Nanobody substitutions at the surface of an actinomycete redoxin

The target was a redoxin family protein from Actinomycetes, possibly a single domain of it: MPIARLRATDGSVVDLSDLPMGRTVVFVYPRTARPGRPMPPGWDEVVGARGCTAELCGIRDFSTRLRDSGAAGIYGLSAQDAAYQSEAAARLDLDYPLLADPTRQVGRALGLPTLTVSGTTAYRRLTLVAQDGVIEYVFHPVPAPESHAEEVARWLTARRRGGRSGRGRSRPAPDGPTA

The site was a largely hydrophobic surface of strands, loops and a helix, and the starting binder was a 126-residue nanobody: QVQLVESGGGLVQAGGSLRLSCAASGRDFAFIIMGWYRQAPGKQRELVAAIRLFEGPAYGDFVKGRFTISRGNAKNTVYLQMNSLSVEDTAVYYCAASPMRFGKGPSLEAKSFDYWGQGTQVTVSS

Here is the predicted structure of the unmutated complex.
Amino acid sequence: MPIARLRATDGSVVDLSDLPMGRTVVFVYPRTARPGRPMPPGWDEVVGARGCTAELCGIRDFSTRLRDSGAAGIYGLSAQDAAYQSEAAARLDLDYPLLADPTRQVGRALGLPTLTVSGTTAYRRLTLVAQDGVIEYVFHPVPAPESHAEEVARWLTARRRGGRSGRGRSRPAPDGPTA
Amino acid sequence: QVQLVESGGGLVQAGGSLRLSCAASGRDFAFIIMGWYRQAPGKQRELVAAIRLFEGPAYGDFVKGRFTISRGNAKNTVYLQMNSLSVEDTAVYYCAASPMRFGKGPSLEAKSFDYWGQGTQVTVSS
Repeated sequence: MPIARLRATDGSVVDLSDLPMGRTVVFVYPRTARPGRPMPPGWDEVVGARGCTAELCGIRDFSTRLRDSGAAGIYGLSAQDAAYQSEAAARLDLDYPLLADPTRQVGRALGLPTLTVSGTTAYRRLTLVAQDGVIEYVFHPVPAPESHAEEVARWLTARRRGGRSGRGRSRPAPDGPTA
Repeated sequence: QVQLVESGGGLVQAGGSLRLSCAASGRDFAFIIMGWYRQAPGKQRELVAAIRLFEGPAYGDFVKGRFTISRGNAKNTVYLQMNSLSVEDTAVYYCAASPMRFGKGPSLEAKSFDYWGQGTQVTVSS
């Protein structure tokens, strides 16, 4: 069984098969643009290939809301190597780690979908939500990368409420009207 | 807990068709693979068809284009359309599923599946 130990932009090594308790959200994305490096020819014409910078910045902008909605861990993941990931995290001022999977270990183990443009193979955009070592939901396709972090936050909120509805009082206690 | 519930089994004449369905209920998992196995008396359980979340369907060699597995519109539902049935297709048909886990890829081996239905009998008369 392939081991999913990946280098992270925060300097750690992350084993996706041995995540801590709680929900972990892994945002899988194709390929960020890097200043001074051209994208593969035809990249902008492939459905689903564009939007990585917008997605990553959206996750940063919503990271507090994601954590408040139940994401105990947040990661980006792509087949770009560690140096490429480190450049993107620094340039975009990300407050969550990006995981480098340059040999596509995770994708081959799980059968994750890919796209190929001019000889460059990348993961298609999707998001995995895991709890207790099991992926409980997959967002695929992701048609609006720029607002996807908010979509995931809403999903997390719905699952926390649904998962806790049988434990306690069912109702928020709104104040009565102020007369 | 996850429960797999099969339906659509029964008695059919040779040359006929049947459509099996399987729905998962209970805990809300993403299943990396869902499919169908069958077991005739005195034989080992064998793959009929499976559909992998990100890959195309896989079929047992004996299917030879007669059966088609598909996903339903509802999450975690699969169907098996069985055409041109023969007496050799008589068996108990089991729905099986495995949740998606980091470190566990899709496998077509029966022992790799975490959840199994109770089975539905398909009997093909001559």

The target's strands contributed Leu128 and Val134 through Val138, its helix Val106 and Leu110, and the following loop Gly111 through Pro113. Numbering is sequential along each chain, with no antibody scheme. All structures and binding outcomes here were computed, and none was measured.

In the first round, the binder substitutions Ala30→Phe/Phe54→Val made the predicted interaction far weaker relative to the reference, meaning the best design so far. In CDR1, Ala30 had hydrogen-bonded backbone to backbone with target Ile135 and Glu136. In CDR2, Phe54 had rested against the target's Gly111–Pro113 loop, Leu126 and Val138. The variant could not be placed reliably, so crowding at 30 and lost packing at 54 were only possible explanations.

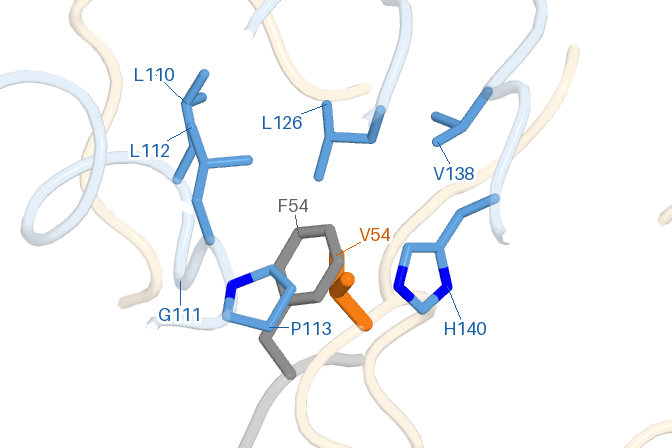
Phe54→Val near target Leu112, Pro113 and Val138, with the old side chain gray, the new one orange and target residues blue. Here and below, any dashes link polar atoms that lie close in one sampled model; the text follows the consensus of the predictions, so the two can differ.

Phe54→Trp/Met100→Tyr greatly weakened predicted binding. Met100 in CDR3 had lain against target Leu110, Leu128 and Ile135, bonding to the last through its backbone. Bulkier rings might have fitted these surfaces poorly, but no dependable complex emerged to show it.

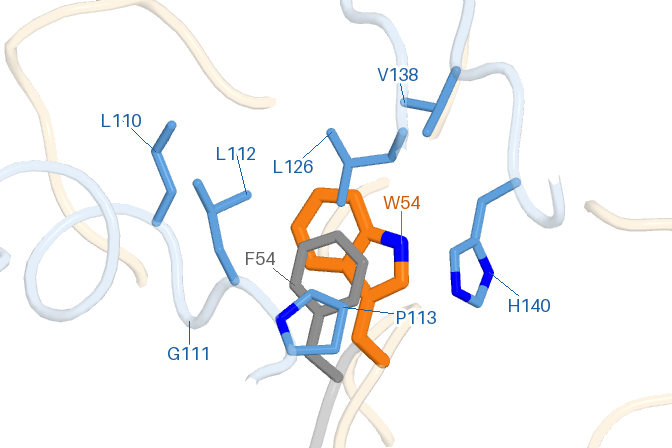
Phe54→Trp near target Leu112, Pro113 and Leu126.

For Arg101→Trp/Lys104→Tyr, the computed result was a large loss of binding. In CDR3, Arg101 had leaned on target Val134, while Lys104 had only grazed target Leu110. Trading flexible, charged side chains for aromatics left the binder's position uncertain, which those modest contacts did not explain.

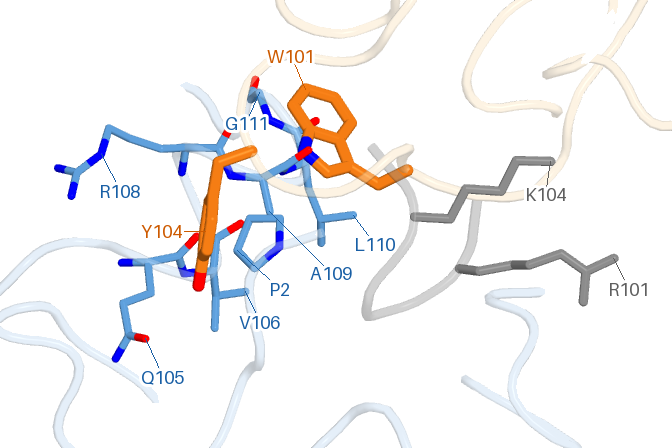
Arg101→Trp/Lys104→Tyr laid onto the earlier pose, near target Val106, Ala109 and Leu110.

When it came to Gly105→Trp, predicted binding got worse. This CDR3 glycine had just brushed target Ala109. Tryptophan packed against target Met1 and Ala109, but the binder shifted, suggesting that accommodating the ring cost more than its contacts returned.

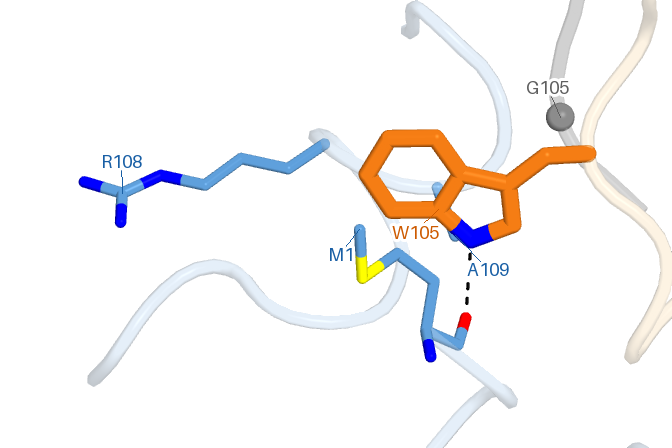
Gly105→Trp near target Met1, Arg108 and Ala109.

Next came Asp28→Thr/Leu108→Ile, and predicted binding went up. Asp28 in CDR1 had formed a salt bridge with target Arg159, whereas threonine only skimmed target Glu136 and Arg159. Binder position 108, in CDR3, made no lasting contact either way. Removing a negative charge near target Glu136 may have helped, though the contacts did not establish a cause. Both substitutions entered the reference.

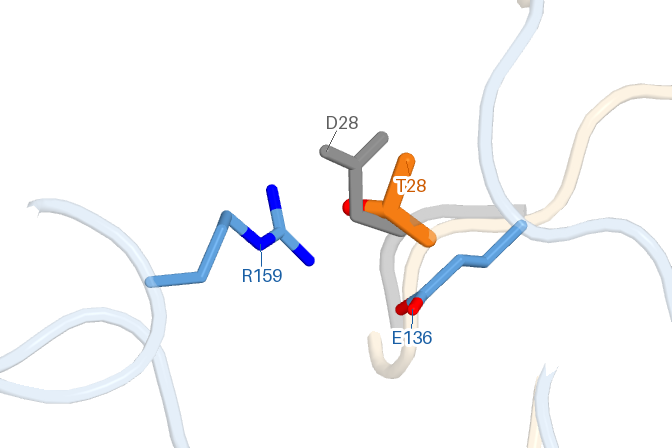
Asp28→Thr near target Glu136 and Arg159.

With Phe54→Pro/Arg101→Asn, the binder was expected to bind far less avidly. The old side chains had covered the target's Gly111–Pro113 loop and Val134, respectively. Both replacements offered less nonpolar surface, a plausible reason why no convincing arrangement was found.

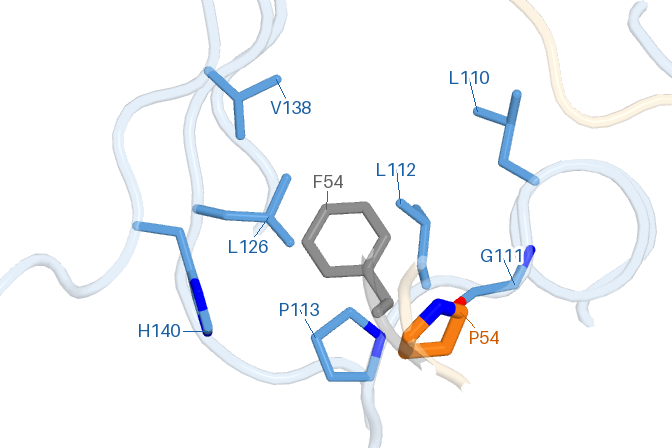
Phe54→Pro laid onto the earlier pose, near target Leu112, Pro113 and Val138.

Relative to the reference, Ala30→Ser/Phe54→Tyr made the modelled interaction far weaker. Each added only a hydroxyl, one where alanine had met target Ile135 and the other where phenylalanine had met target Leu112 and Val138. Burying an unpartnered hydroxyl is costly, but without a trustworthy structure that explanation remained an inference.

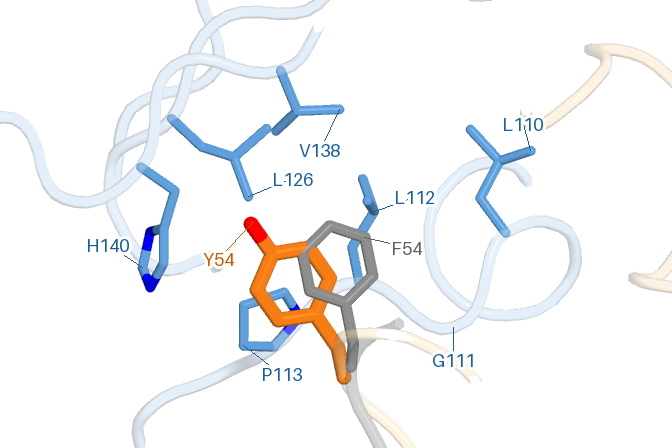
Phe54→Tyr near target Leu112, Leu126 and Val138.

Ile32→Phe/Arg101→Leu sharply weakened predicted binding. Leucine kept the contact with target Val134, but phenylalanine in CDR1 lost isoleucine's contact with target Leu110. The binder moved, bringing its Phe31 onto target Glu136 through Val138, while its Phe29 left target Val134 and its Ala30 lost both bonding and packing with target Ile135. The new contacts apparently could not compensate.

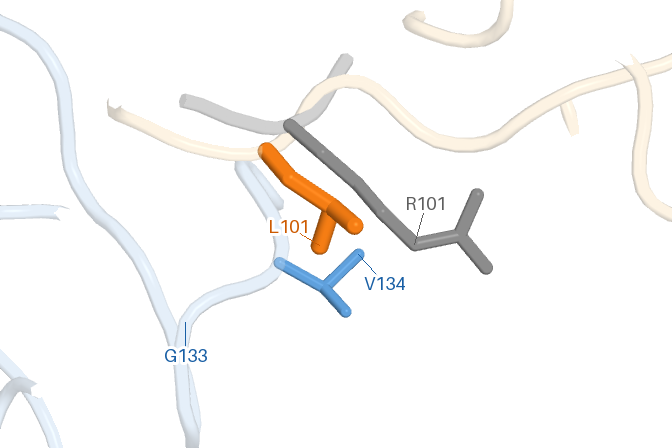
Arg101→Leu near target Gly133 and Val134.

For Thr28→Asp/Phe102→Leu, the prediction was a large loss against the reference. Phe102 in CDR3 had sat among target Leu16, Val106, Leu110, Leu128 and Ile135. Leucine kept only the last two, adding target Ala130 and a backbone hydrogen bond to target Gly133, so it seemed too small to span the pocket. The restored aspartate did not recover its salt bridge, and binder Ala30 again lost its hold on target Ile135.

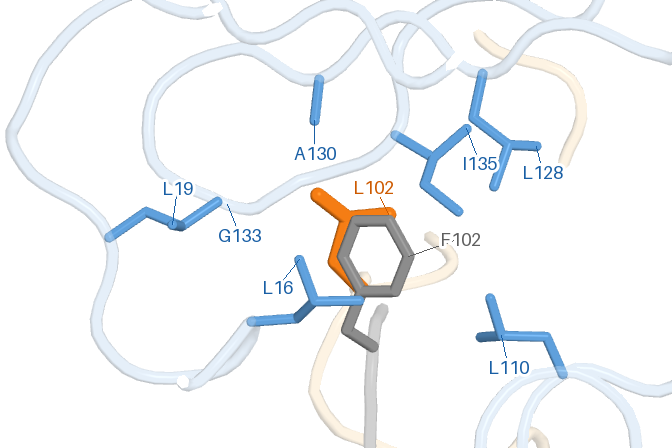
Phe102→Leu near target Leu16, Leu110, Leu128 and Ile135.

As for Ala30→Tyr/Met100→Ile, computed binding got much worse. Both original residues had bonded to the backbone of target Ile135. A large ring and a β-branched side chain might have obstructed that close approach, although the model gave no reliable placement.

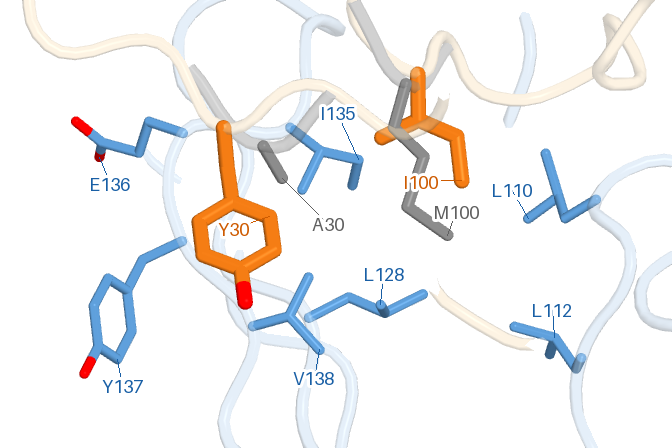
Ala30→Tyr/Met100→Ile near target Leu110 and Ile135 through Val138.

On making Met100→Tyr/Arg101→Ile, predicted binding went down. Tyrosine packed against target Leu110, Ile135 and Val138 and hydrogen-bonded to the Leu110 backbone, but methionine's backbone bond to Ile135 disappeared. Isoleucine scarcely reached target Val134. Despite new contacts elsewhere, binder Ile32 left target Leu110 and binder Phe102 left target Leu128, suggesting a poorer fit overall.

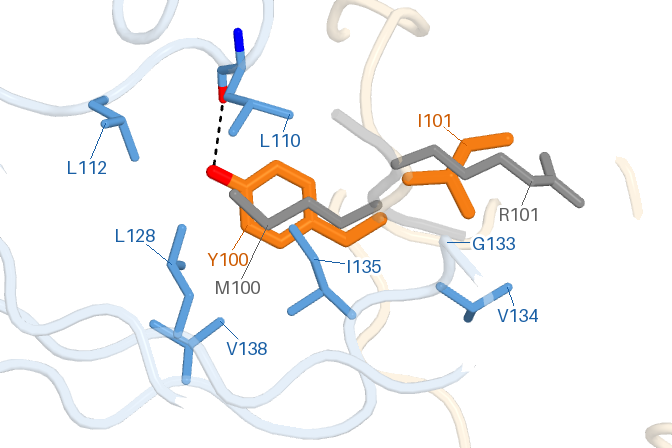
Met100→Tyr/Arg101→Ile near target Leu110, Val134, Ile135 and Val138.

With Phe54→Leu/Arg101→Leu, the binder was predicted to hold the target far less tightly. No credible complex remained to compare with the old contacts at the target's Gly111–Pro113 loop and Val134. Hydrophobic character at both positions was apparently not enough, so shape may also have mattered.

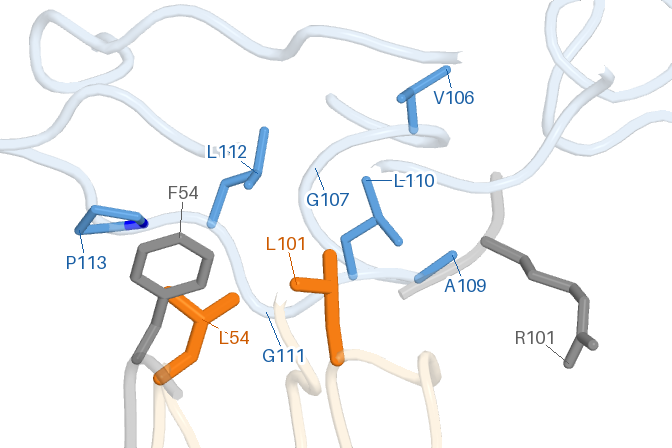
Phe54→Leu/Arg101→Leu laid onto the earlier pose, near target Leu110 through Pro113.

Compared with the reference, Ala30→Ile/Phe102→Tyr made the computed interaction much weaker. Isoleucine met target Tyr137 but lacked alanine's backbone bonds. Tyrosine lay against target Ser17 and Leu110, giving up most of the pocket, perhaps because its hydroxyl was unwelcome there. The binder shifted, and its Met100 also lost the backbone bond to target Ile135.

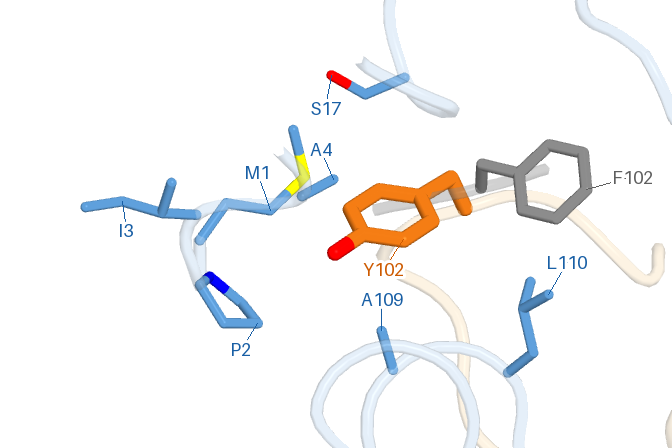
Phe102→Tyr near target Pro2, Ser17, Ala109 and Leu110.

Phe29→Val improved predicted binding. The CDR1 phenylalanine had rested on target Val134, whereas valine made only glancing contact with target Val134 through Glu136. Meanwhile, binder Met100 gained packing against target Val138, so the smaller residue may have let the neighbouring loop settle more favorably. Valine was carried into the reference.

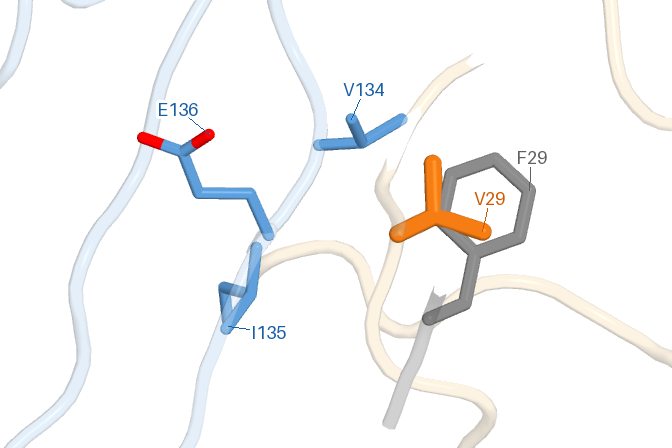
Phe29→Val near target Val134, Ile135 and Glu136.

For Phe54→His, the modelled result was a large loss of binding. Phenylalanine had reached target Gly111, Leu112, Pro113, Leu126, Val138 and His140. Histidine retained only Gly111, hydrogen-bonding to its backbone, while the binder shifted and its Ala30 lost the backbone bond to target Glu136. The smaller, more polar ring probably suited this mostly nonpolar patch poorly.

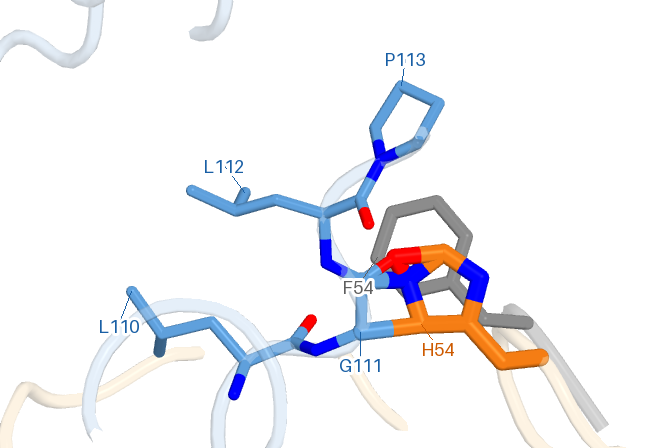
Phe54→His near target Leu110 through Pro113, with the old binder laid onto the new pose.

When it came to Glu55→Gly/Pro99→Ala, predicted binding got better. In CDR3, alanine packed against target Val134, which proline had hardly reached. Position 55 in CDR2 had no persistent contact before or after, and neighbouring Phe54 lost its contact with target Leu126. Either substitution could have eased a loop constraint, but their effects were not separated. Both joined the reference.

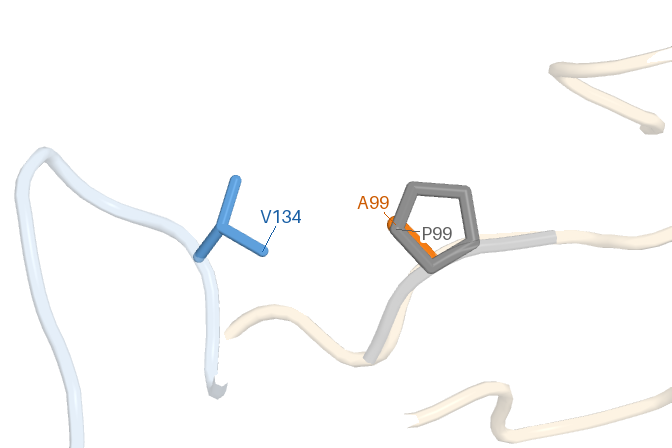
Pro99→Ala near target Val134.

Then came Ile32→Pro/Gly103→Ala, and predicted binding fell steeply. Ile32 had packed against target Leu110, while Gly103 in CDR3 had lightly touched target Pro2 and Ala109. Both replacements restrict the backbone and might have distorted the loops, but the complex was too uncertain to tell.

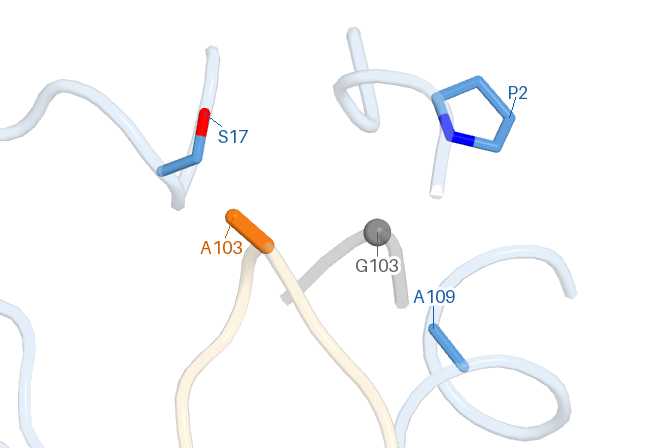
Gly103→Ala near target Pro2, Ser17 and Ala109.

The best design overall carried Asp28→Thr/Phe29→Val/Glu55→Gly/Pro99→Ala/Leu108→Ile. Its interface was modelled with confidence, and it was predicted to bind far better than the starting nanobody: QVQLVESGGGLVQAGGSLRLSCAASGRTVAFIIMGWYRQAPGKQRELVAAIRLFGGPAYGDFVKGRFTISRGNAKNTVYLQMNSLSVEDTAVYYCAASAMRFGKGPSIEAKSFDYWGQGTQVTVSS

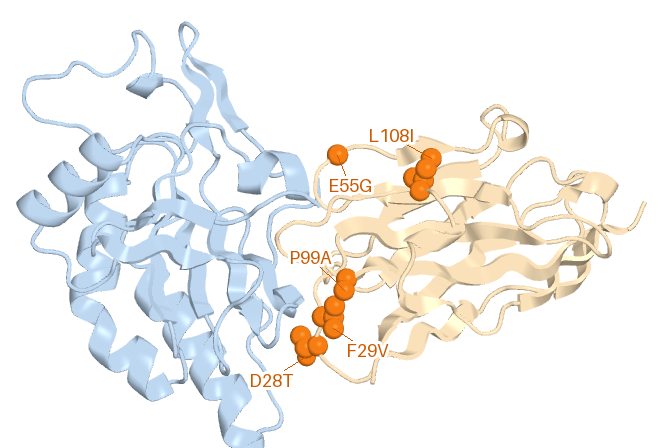
The final complex, with the target pale blue, the binder pale orange and side chains that differ from the start as orange spheres.

Taken together, the predictions favored a binder that paired its backbone with the target's Ile135–Glu136 strand and covered the hydrophobic surface alongside. On the binder, a small Ala30 and a flexible Met100 supplied the pairing. Phe54 covered the patch around target Leu112, and Phe102 filled the pocket around target Leu128. Binder Ile32 added packing against target Leu110, binder Ala99 and Arg101 met target Val134, and binder Arg27 bonded to the backbone of target Gln131.

The predicted gains came around this core, from valine at binder position 29 and from the paired changes at 28/108 and 55/99. The models argued against histidine at 54, tryptophan at 105, and new contacts bought at the expense of backbone pairing. Every other variant altering 30, 32, 54 or 100 through 104 also fared worse, although each carried two substitutions, so the case for preserving any one of those residues was less direct.